Student: An arginine on a helix of the target, acylphosphatase from Micrococcales, meets aromatic, aliphatic and acidic side chains of a nanobody all at once.

The target sequence is: MTGDGPRDRRDEGALRALVHGHVQGVGFRWATRRRAGALGLECDAQNLPDGTVLVTARGPVDTVAELLAWLRGGSTPGHVTRVDVDEV

The starting nanobody is: EVQLVESGGGLVQPGGSLTLSCAASGFTYRIYFTAWYRQAPGKKRELVAGITSRGTINYMDSVKGRFTISRDNAKNSVYLQMNSLRAEDTAVYYCATIYAKRGSSGILVLRELWGQGTLVTVSS

In silico complex, binder last:
């Protein structure tokens, strides 16, 4: 993790996202954590009572954006219909 | 001020084609992801197609082979070419971007901007 190469200056990004759709009980949290882990990101994914999943992530901004793109259109379990991104 | 403006919607017969465009203006931030979403009456909003800053493209399954997303960085625009249109493609289509701003801690915070939508009606 140390020696992050040419992007370690001021490239830290963060994501707080509410994921809507058929996303609980379908393996979505597990897949999200696995994808984030493969990308080298800090990530948490939590089911909320309203049926959404709260995803938080932190790491290099380009990689955080790749996770968000995956949440919006990647091969996620279930069916993601909307991702609401909050200010962190 | 940043703005996204969609255009290109309209009425078309099944089998027809439309090109939607999404123009960004006032952007001083780096864009990491741009996408088209759609929402039909009484249905949930769904991601139709997306393109990352690196050029990675994703489509929902029902539009693969019929729709093409592309980007023109010189015009700061993203397009959705829609061919072989079907009645189930009827929806309001929205453009959205993921960009970043520096937050109070100095960490880049991903932000999202949505356009107003453009109506596509496919009717025989």
């Amino acid at each position: 993790m140390t020696g992050d190469g040419p992007r370690d200056r001021r490239d830290e990004g963060a994501l707080r996202a509410l994921v809507h759709g058929h996303v609980q009980g379908v393996g979505f949290r597990w897949a999200t954590r696995r994808r984030a882990g493969a990308l080298g990101l800090e990530c948490d994914a939590q089911n909320l009572p309203d049926g959404t999943v709260l995803v938080t992530a932190r790491g290099p901004v380009d990689t955080v954006a790749e996770l968000l793109a995956w949440l919006r259109g990647g091969s996620t379990p279930g069916h993601v219909t909307r991702v609401d991104v909050d200010e962190v | 001020e940043v703005q996204l403006v969609e255009s290109g919607g309209g009425l078309v017969q099944p089998g027809g084609s439309l090109t939607l465009s999404c123009a960004a203006s006032g952007f001083t931030y780096r864009i990491y992801f741009t996408a088209w979403y759609r929402q039909a009456p009484g249905k949930k909003r769904e991601l139709v197609a997306g393109i990352t800053s690196r050029g990675t493209i994703n489509y929902m399954d029902s539009v693969k082979g019929r729709f093409t997303i592309s980007r023109d960085n010189a015009k700061n625009s993203v397009y959705l070419q829609m061919n072989s249109l079907r009645a189930e493609d009827t929806a309001v289509y929205y453009c959205a971007t993921i960009y970043a701003k520096r937050g109070s801690s100095g960490i880049l915070v991903l932000r999202e901007l949505w356009g107003q939508g453009t109506l596509v009606t496919v009717s025989s």

Numbering sequentially along each chain, that arginine is target R72. What surrounds it?

Tutor: Every structure and outcome here is a computed prediction, not a laboratory measurement. The same helix carries acidic target D62 and E66 and hydrophobic V61, A65 and L68. The nanobody covers it with its CDR loops and framework, while CDR3 also pairs with the backbone of a target strand at E12 and A14.

Student: The starting nanobody is our baseline. What do R30H in CDR1, with R102Q and L108Y in CDR3, do to it?

Tutor: Computed binding is about level, so the baseline stays. Binder positions 30 and 102 have little target contact either way. Y108 keeps the backbone hydrogen bonds to target E12 and A14 but loses leucine's packing against D11 and V61. The pose shifts, and binder T52 and T56 gain hydrogen bonds to target E66.

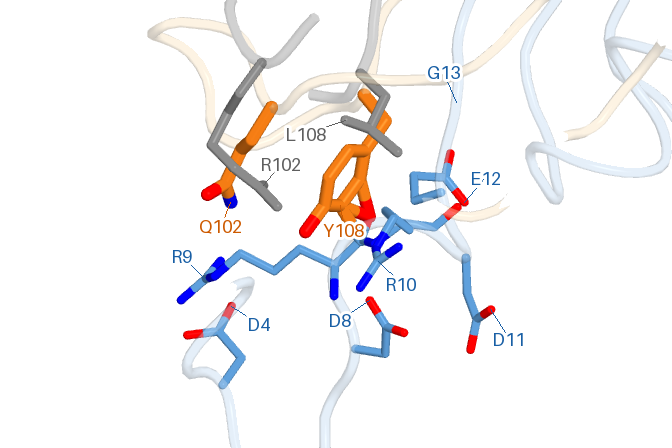
L108Y and R102Q near target D4 and D8 to G13, with old side chains gray, new ones orange and target residues blue. In every panel, a dashed line is a polar contact in that particular model; a bond that most other predictions lack is treated as absent in the text.

Student: What about I98V in CDR3?

Tutor: It is predicted to boost binding greatly, and this mutant becomes the baseline. Both side chains rest against target L68, but binder T52 now hydrogen-bonds to target E66, and binder R54 reaches target T63. Being one carbon smaller, valine may let CDR2 settle against the helix.

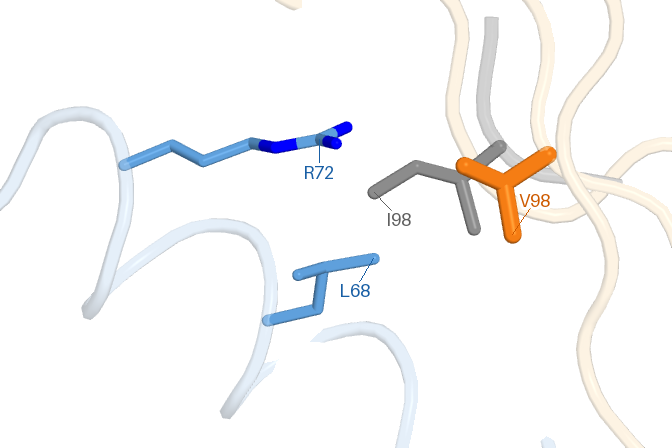
I98V beside target L68 and R72.

Student: And N58E in CDR2?

Tutor: Computed binding goes down sharply. Glutamate still lies against target G73 but loses the hydrogen bond to the backbone of A69. Asparagine's amide can donate to a backbone carbonyl and a carboxylate cannot, which may be part of the reason.

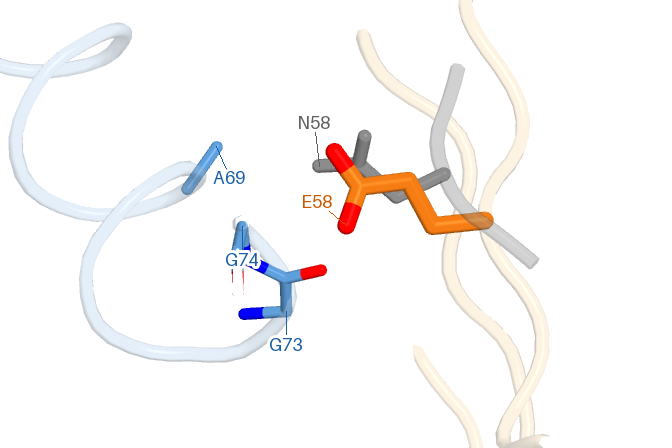
N58E beside target A69, G73 and G74.

Student: How does L110G in CDR3 fare?

Tutor: The modelled interface deteriorates. Leucine nestles against target L15 and V64 while its backbone bonds to A14. Glycine loses all of this and the pose shifts, suggesting that the side chain holds this stretch of loop in register.

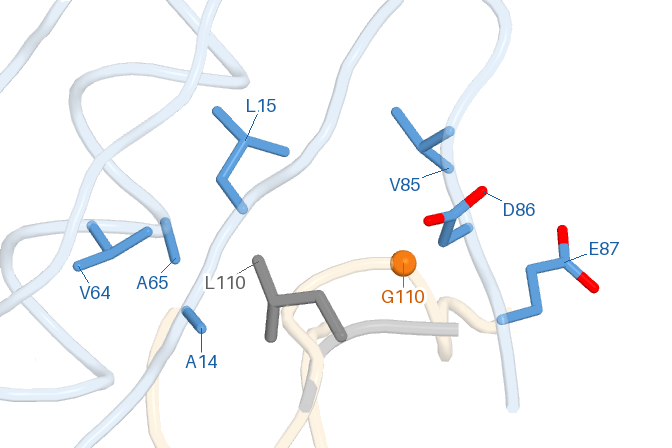
L110G with target A14, L15, V64, A65 and V85 to E87.

Student: What happens with A100S, also in CDR3?

Tutor: It is predicted to diminish binding. Either residue only grazes target V61, so the local contacts don't explain it. Farther away, binder S53 and R54 lose hydrogen bonds to target D62 and T63.

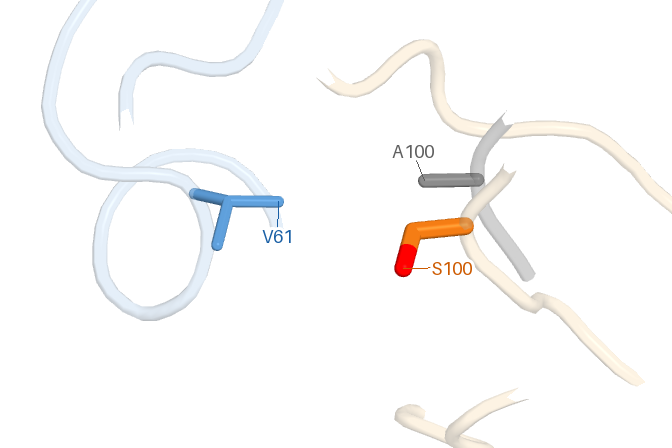
A100S near target V61.

Student: And L110F?

Tutor: Computed binding goes down. The ring spreads over target L15, V61, V64 and A65, but the backbone bond to A14 disappears. Glycine loses that bond too, so a size that permits backbone pairing seems to matter more than extra hydrophobic contact.

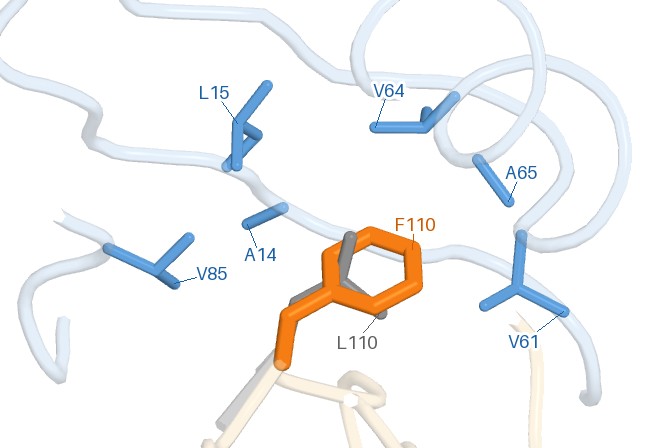
L110F among target A14, L15, V61, V64 and A65.

Student: What does F33E in CDR1 do?

Tutor: The modelled interface improves, giving a new baseline. Phenylalanine leans on target A69 and R72, which glutamate hardly reaches. Meanwhile, binder R54 gains a salt bridge to target D62 as binder R30 loses one. A negative charge may suit the surroundings of target R72, though the glutamate makes no steady bridge to it.

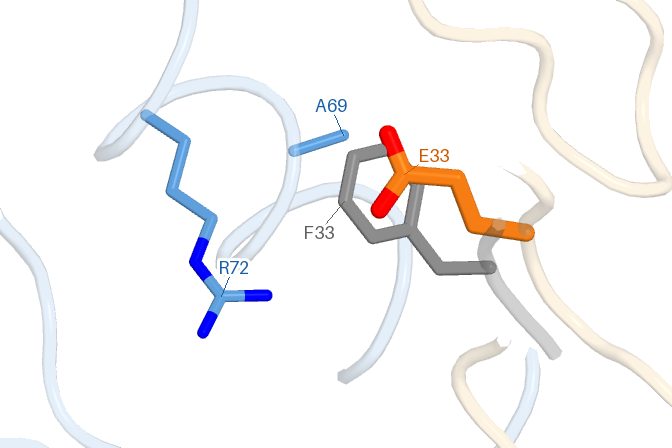
F33E beside target A69 and R72.

Student: Suppose that acid is shortened, with E33D?

Tutor: That is predicted to diminish binding. Aspartate retains only a faint contact with target A69, and binder T52 loses its hold on target E66. The charge is the same, so reach probably matters.

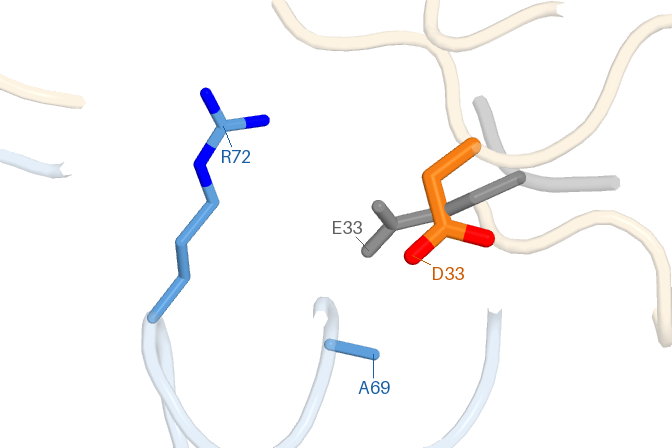
E33D beside target A69 and R72.

Student: What about R54G in CDR2?

Tutor: Computed binding goes down steeply. Arginine forms a salt bridge with target D62, hydrogen-bonds to T63 and lies along E66, whereas glycine makes no lasting contact. A long, positive side chain appears well matched to this acidic patch.

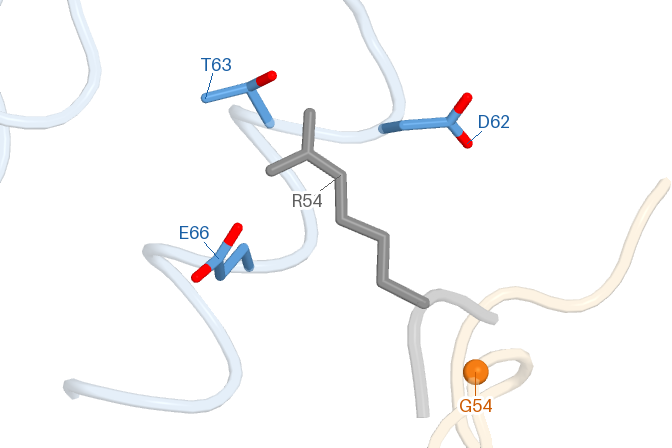
R54G opposite target D62, T63 and E66.

Student: How about Y32D, N58F and L110R together, one in each CDR?

Tutor: The modelled interface deteriorates severely, and the mutant cannot be placed reliably, so its contacts are unknown. In the baseline, Y32 covers target V61, D62 and A65, binder N58 meets target G73, and binder L110 sits among hydrophobic residues. Adding charges against largely nonpolar surfaces is plausibly costly, but no single edit can be blamed.

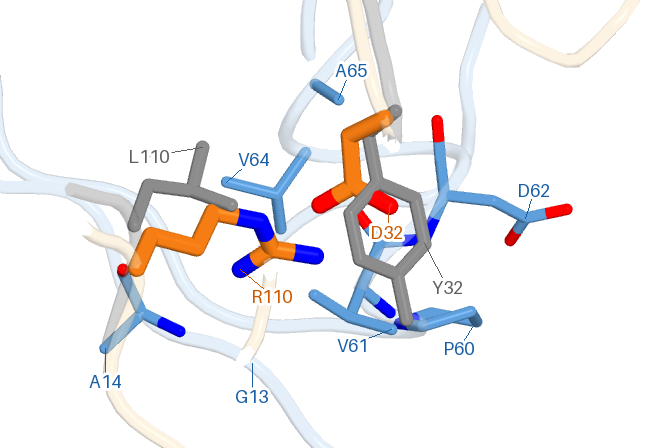
L110R and Y32D laid onto the baseline's pose, near target A14, V61, D62, V64 and A65.

Student: And R54E and T56R in CDR2, with E112P in CDR3?

Tutor: Together they are predicted to diminish binding. Binder positions 54 and 56 let go of target D62, T63 and E66, and proline loses the salt bridge to target R72. The pose shifts, and binder E33 bridges to that arginine instead. Repulsion between binder E54 and the acidic patch may contribute, though the edits aren't separated.

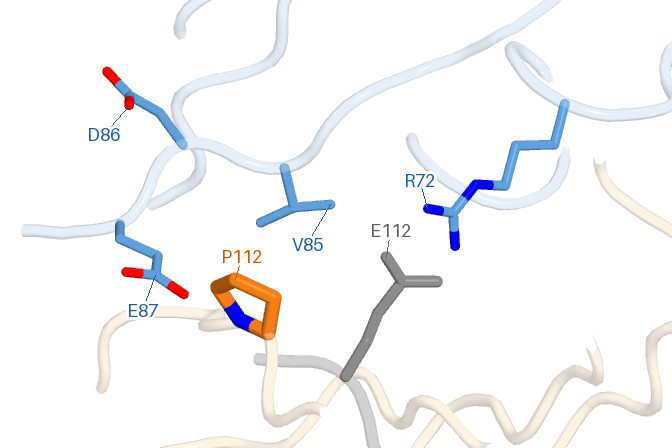
E112P with target R72 and V85 to E87.

Student: What does R54Y do alone?

Tutor: Computed binding goes down. Tyrosine merely brushes target D62, without arginine's salt bridge or its hydrogen bond to target T63. Bulk apparently cannot replace that charged, flexible tip.

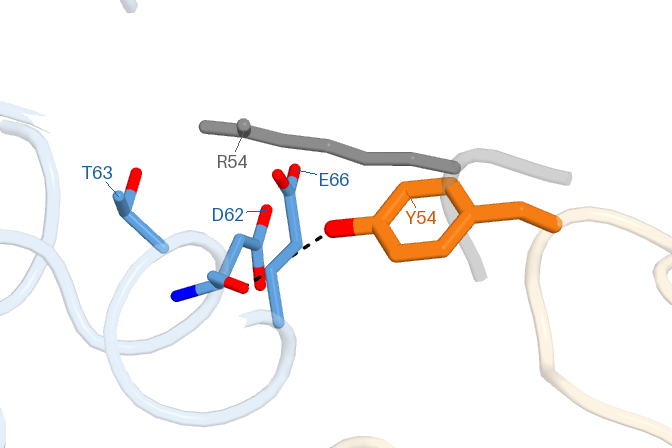
R54Y opposite target D62, T63 and E66.

Student: What about Y32L in CDR1, with Y99F and G103D in CDR3?

Tutor: Computed binding goes up, and all three edits enter the baseline. Leucine covers target V61, D62 and A65 as tyrosine does, while binder positions 99 and 103 make no stable target contact before or after. Binder R30 takes over the salt bridge to target D62 from binder R54, and binder S53 adds a hydrogen bond there. The credit belongs to the combination.

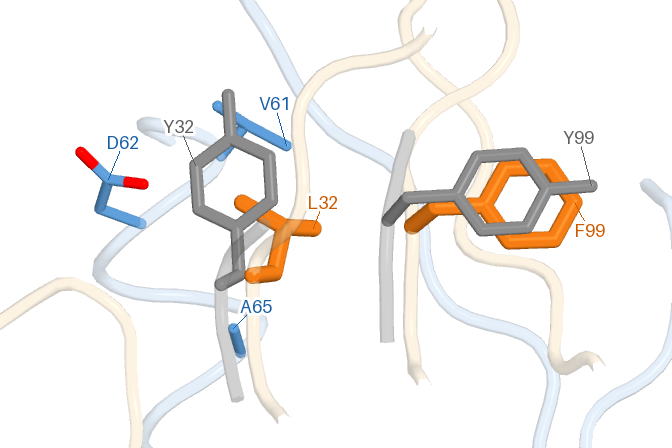
Y32L and Y99F with target V61, D62 and A65.

Student: How does I107L in CDR3 compare?

Tutor: The modelled interface is about as good, so I107 stays. Both isomers lie against target E12, G13 and R58, and leucine's added contact with A14 brings no clear benefit.

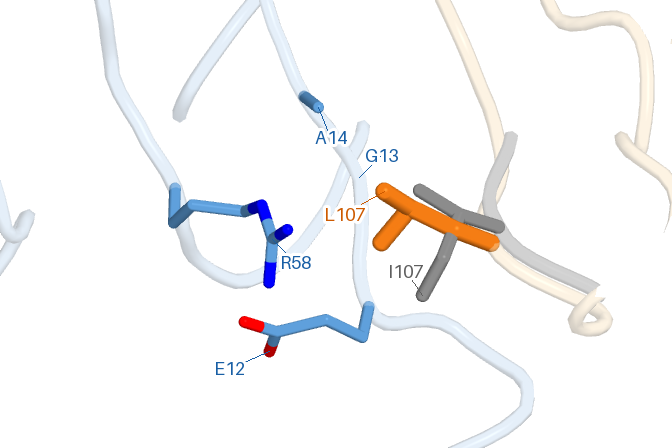
I107L beside target E12, G13, A14 and R58.

Student: And a mutant combining R54P, L108Y and E112Q?

Tutor: It is predicted to diminish binding greatly. Proline gives up arginine's contacts with target D62 and T63, and glutamine trades the salt bridge to target R72 for a hydrogen bond. Tyrosine preserves the strand pairing. Given the single edits at binder position 54, proline is a likely contributor, but it isn't isolated.

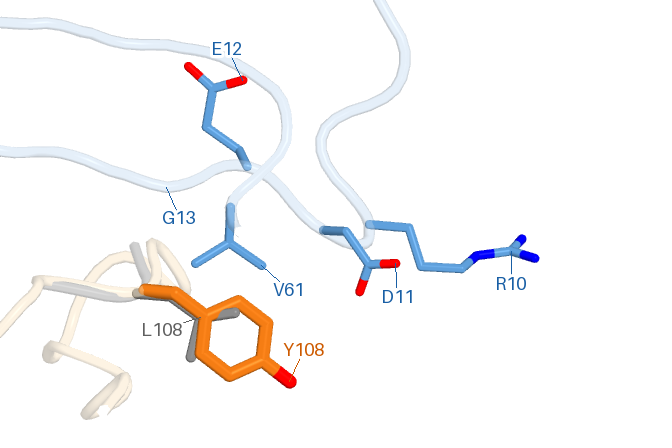
L108Y with target R10 to G13 and V61.

Student: What happens with A100W?

Tutor: The modelled interface deteriorates markedly. Alanine skims target V61, tryptophan finds no steady contact, and binder I107 comes away from target E12 and R58. Since serine also does worse, alanine may support the shape of CDR3 by being both small and nonpolar.

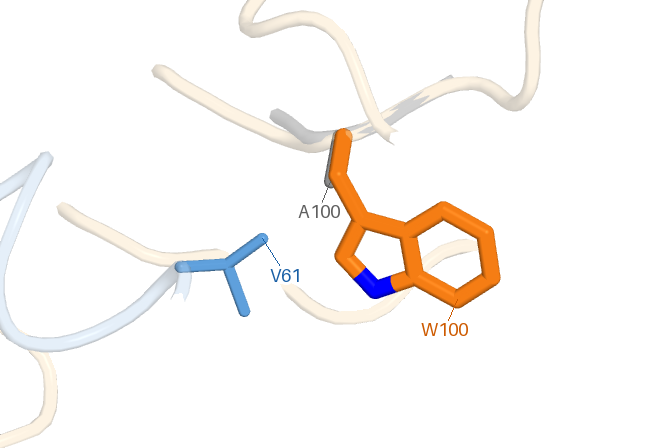
A100W near target V61.

Student: And L32M?

Tutor: Computed binding holds roughly steady, and L32 is kept. Methionine covers the same target V61, D62 and A65, so either aliphatic side chain seems to serve.

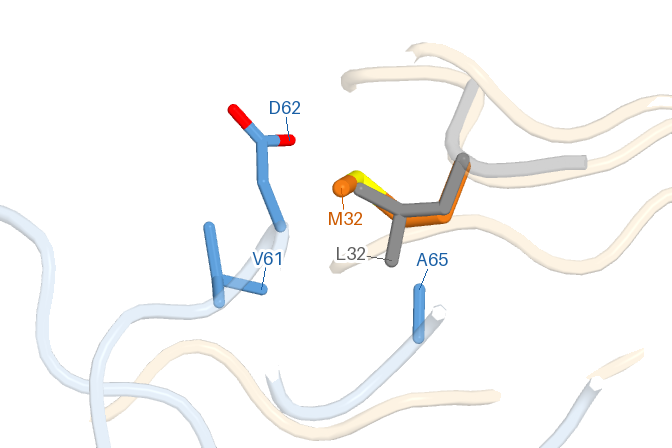
L32M beside target V61, D62 and A65.

Student: What about R30L?

Tutor: Predicted binding is much the same, so the baseline stands. Leucine leaves target V61 and D62 for D8 and R9. Binder R54 regains its salt bridge to target D62, perhaps making up for the lost one.

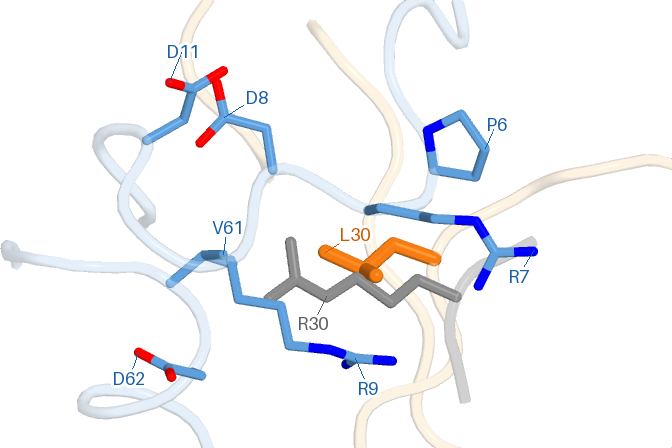
R30L with target D8, R9, V61 and D62.

Student: And S53R in CDR2?

Tutor: The modelled interface neither clearly improves nor deteriorates, and S53 remains. A salt bridge replaces serine's hydrogen bond to target D62. With binder R30 and R54 already there, another positive charge may add little.

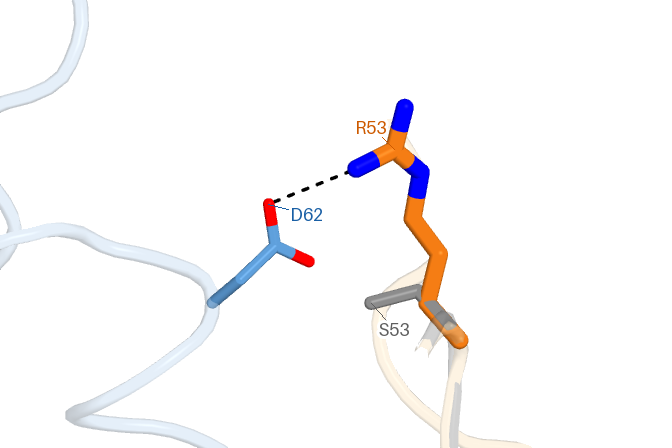
S53R beside target D62.

Student: Which design is best overall?

Tutor: The one carrying Y32L, F33E, I98V, Y99F and G103D. Its computed binding is far above the start's, and its interface is predicted with confidence.

Its sequence is: EVQLVESGGGLVQPGGSLTLSCAASGFTYRILETAWYRQAPGKKRELVAGITSRGTINYMDSVKGRFTISRDNAKNSVYLQMNSLRAEDTAVYYCATVFAKRDSSGILVLRELWGQGTLVTVSS

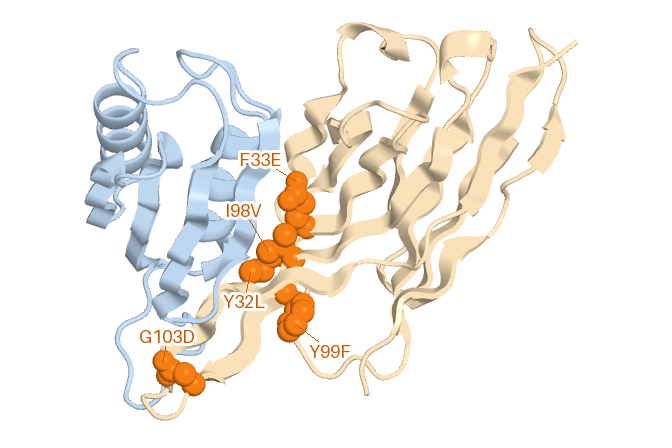
The final complex, with the target pale blue, the binder pale orange and side chains that differ from the start as orange spheres.

Student: So what does this target want from a binder?

Tutor: The predictions favor a CDR3 whose L108 and L110 pair with the backbone of target E12 and A14, with a medium-sized hydrophobic side chain at binder position 110 against target L15, V64 and A65. They prefer valine to isoleucine at binder position 98, against target L68, and accept leucine or methionine at binder position 32.

For target D62, T63 and E66, they favor binder R54, supported by the hydroxyls of T52, S53 and T56. Target R72 pairs with binder E112 and rests against binder L47. Nearby, glutamate at binder position 33 does better than phenylalanine or aspartate, despite little direct contact.

On the binder, the predictions argue against replacing R54, putting glutamate at 58, using glycine or phenylalanine at 110, or making A100 polar or bulky.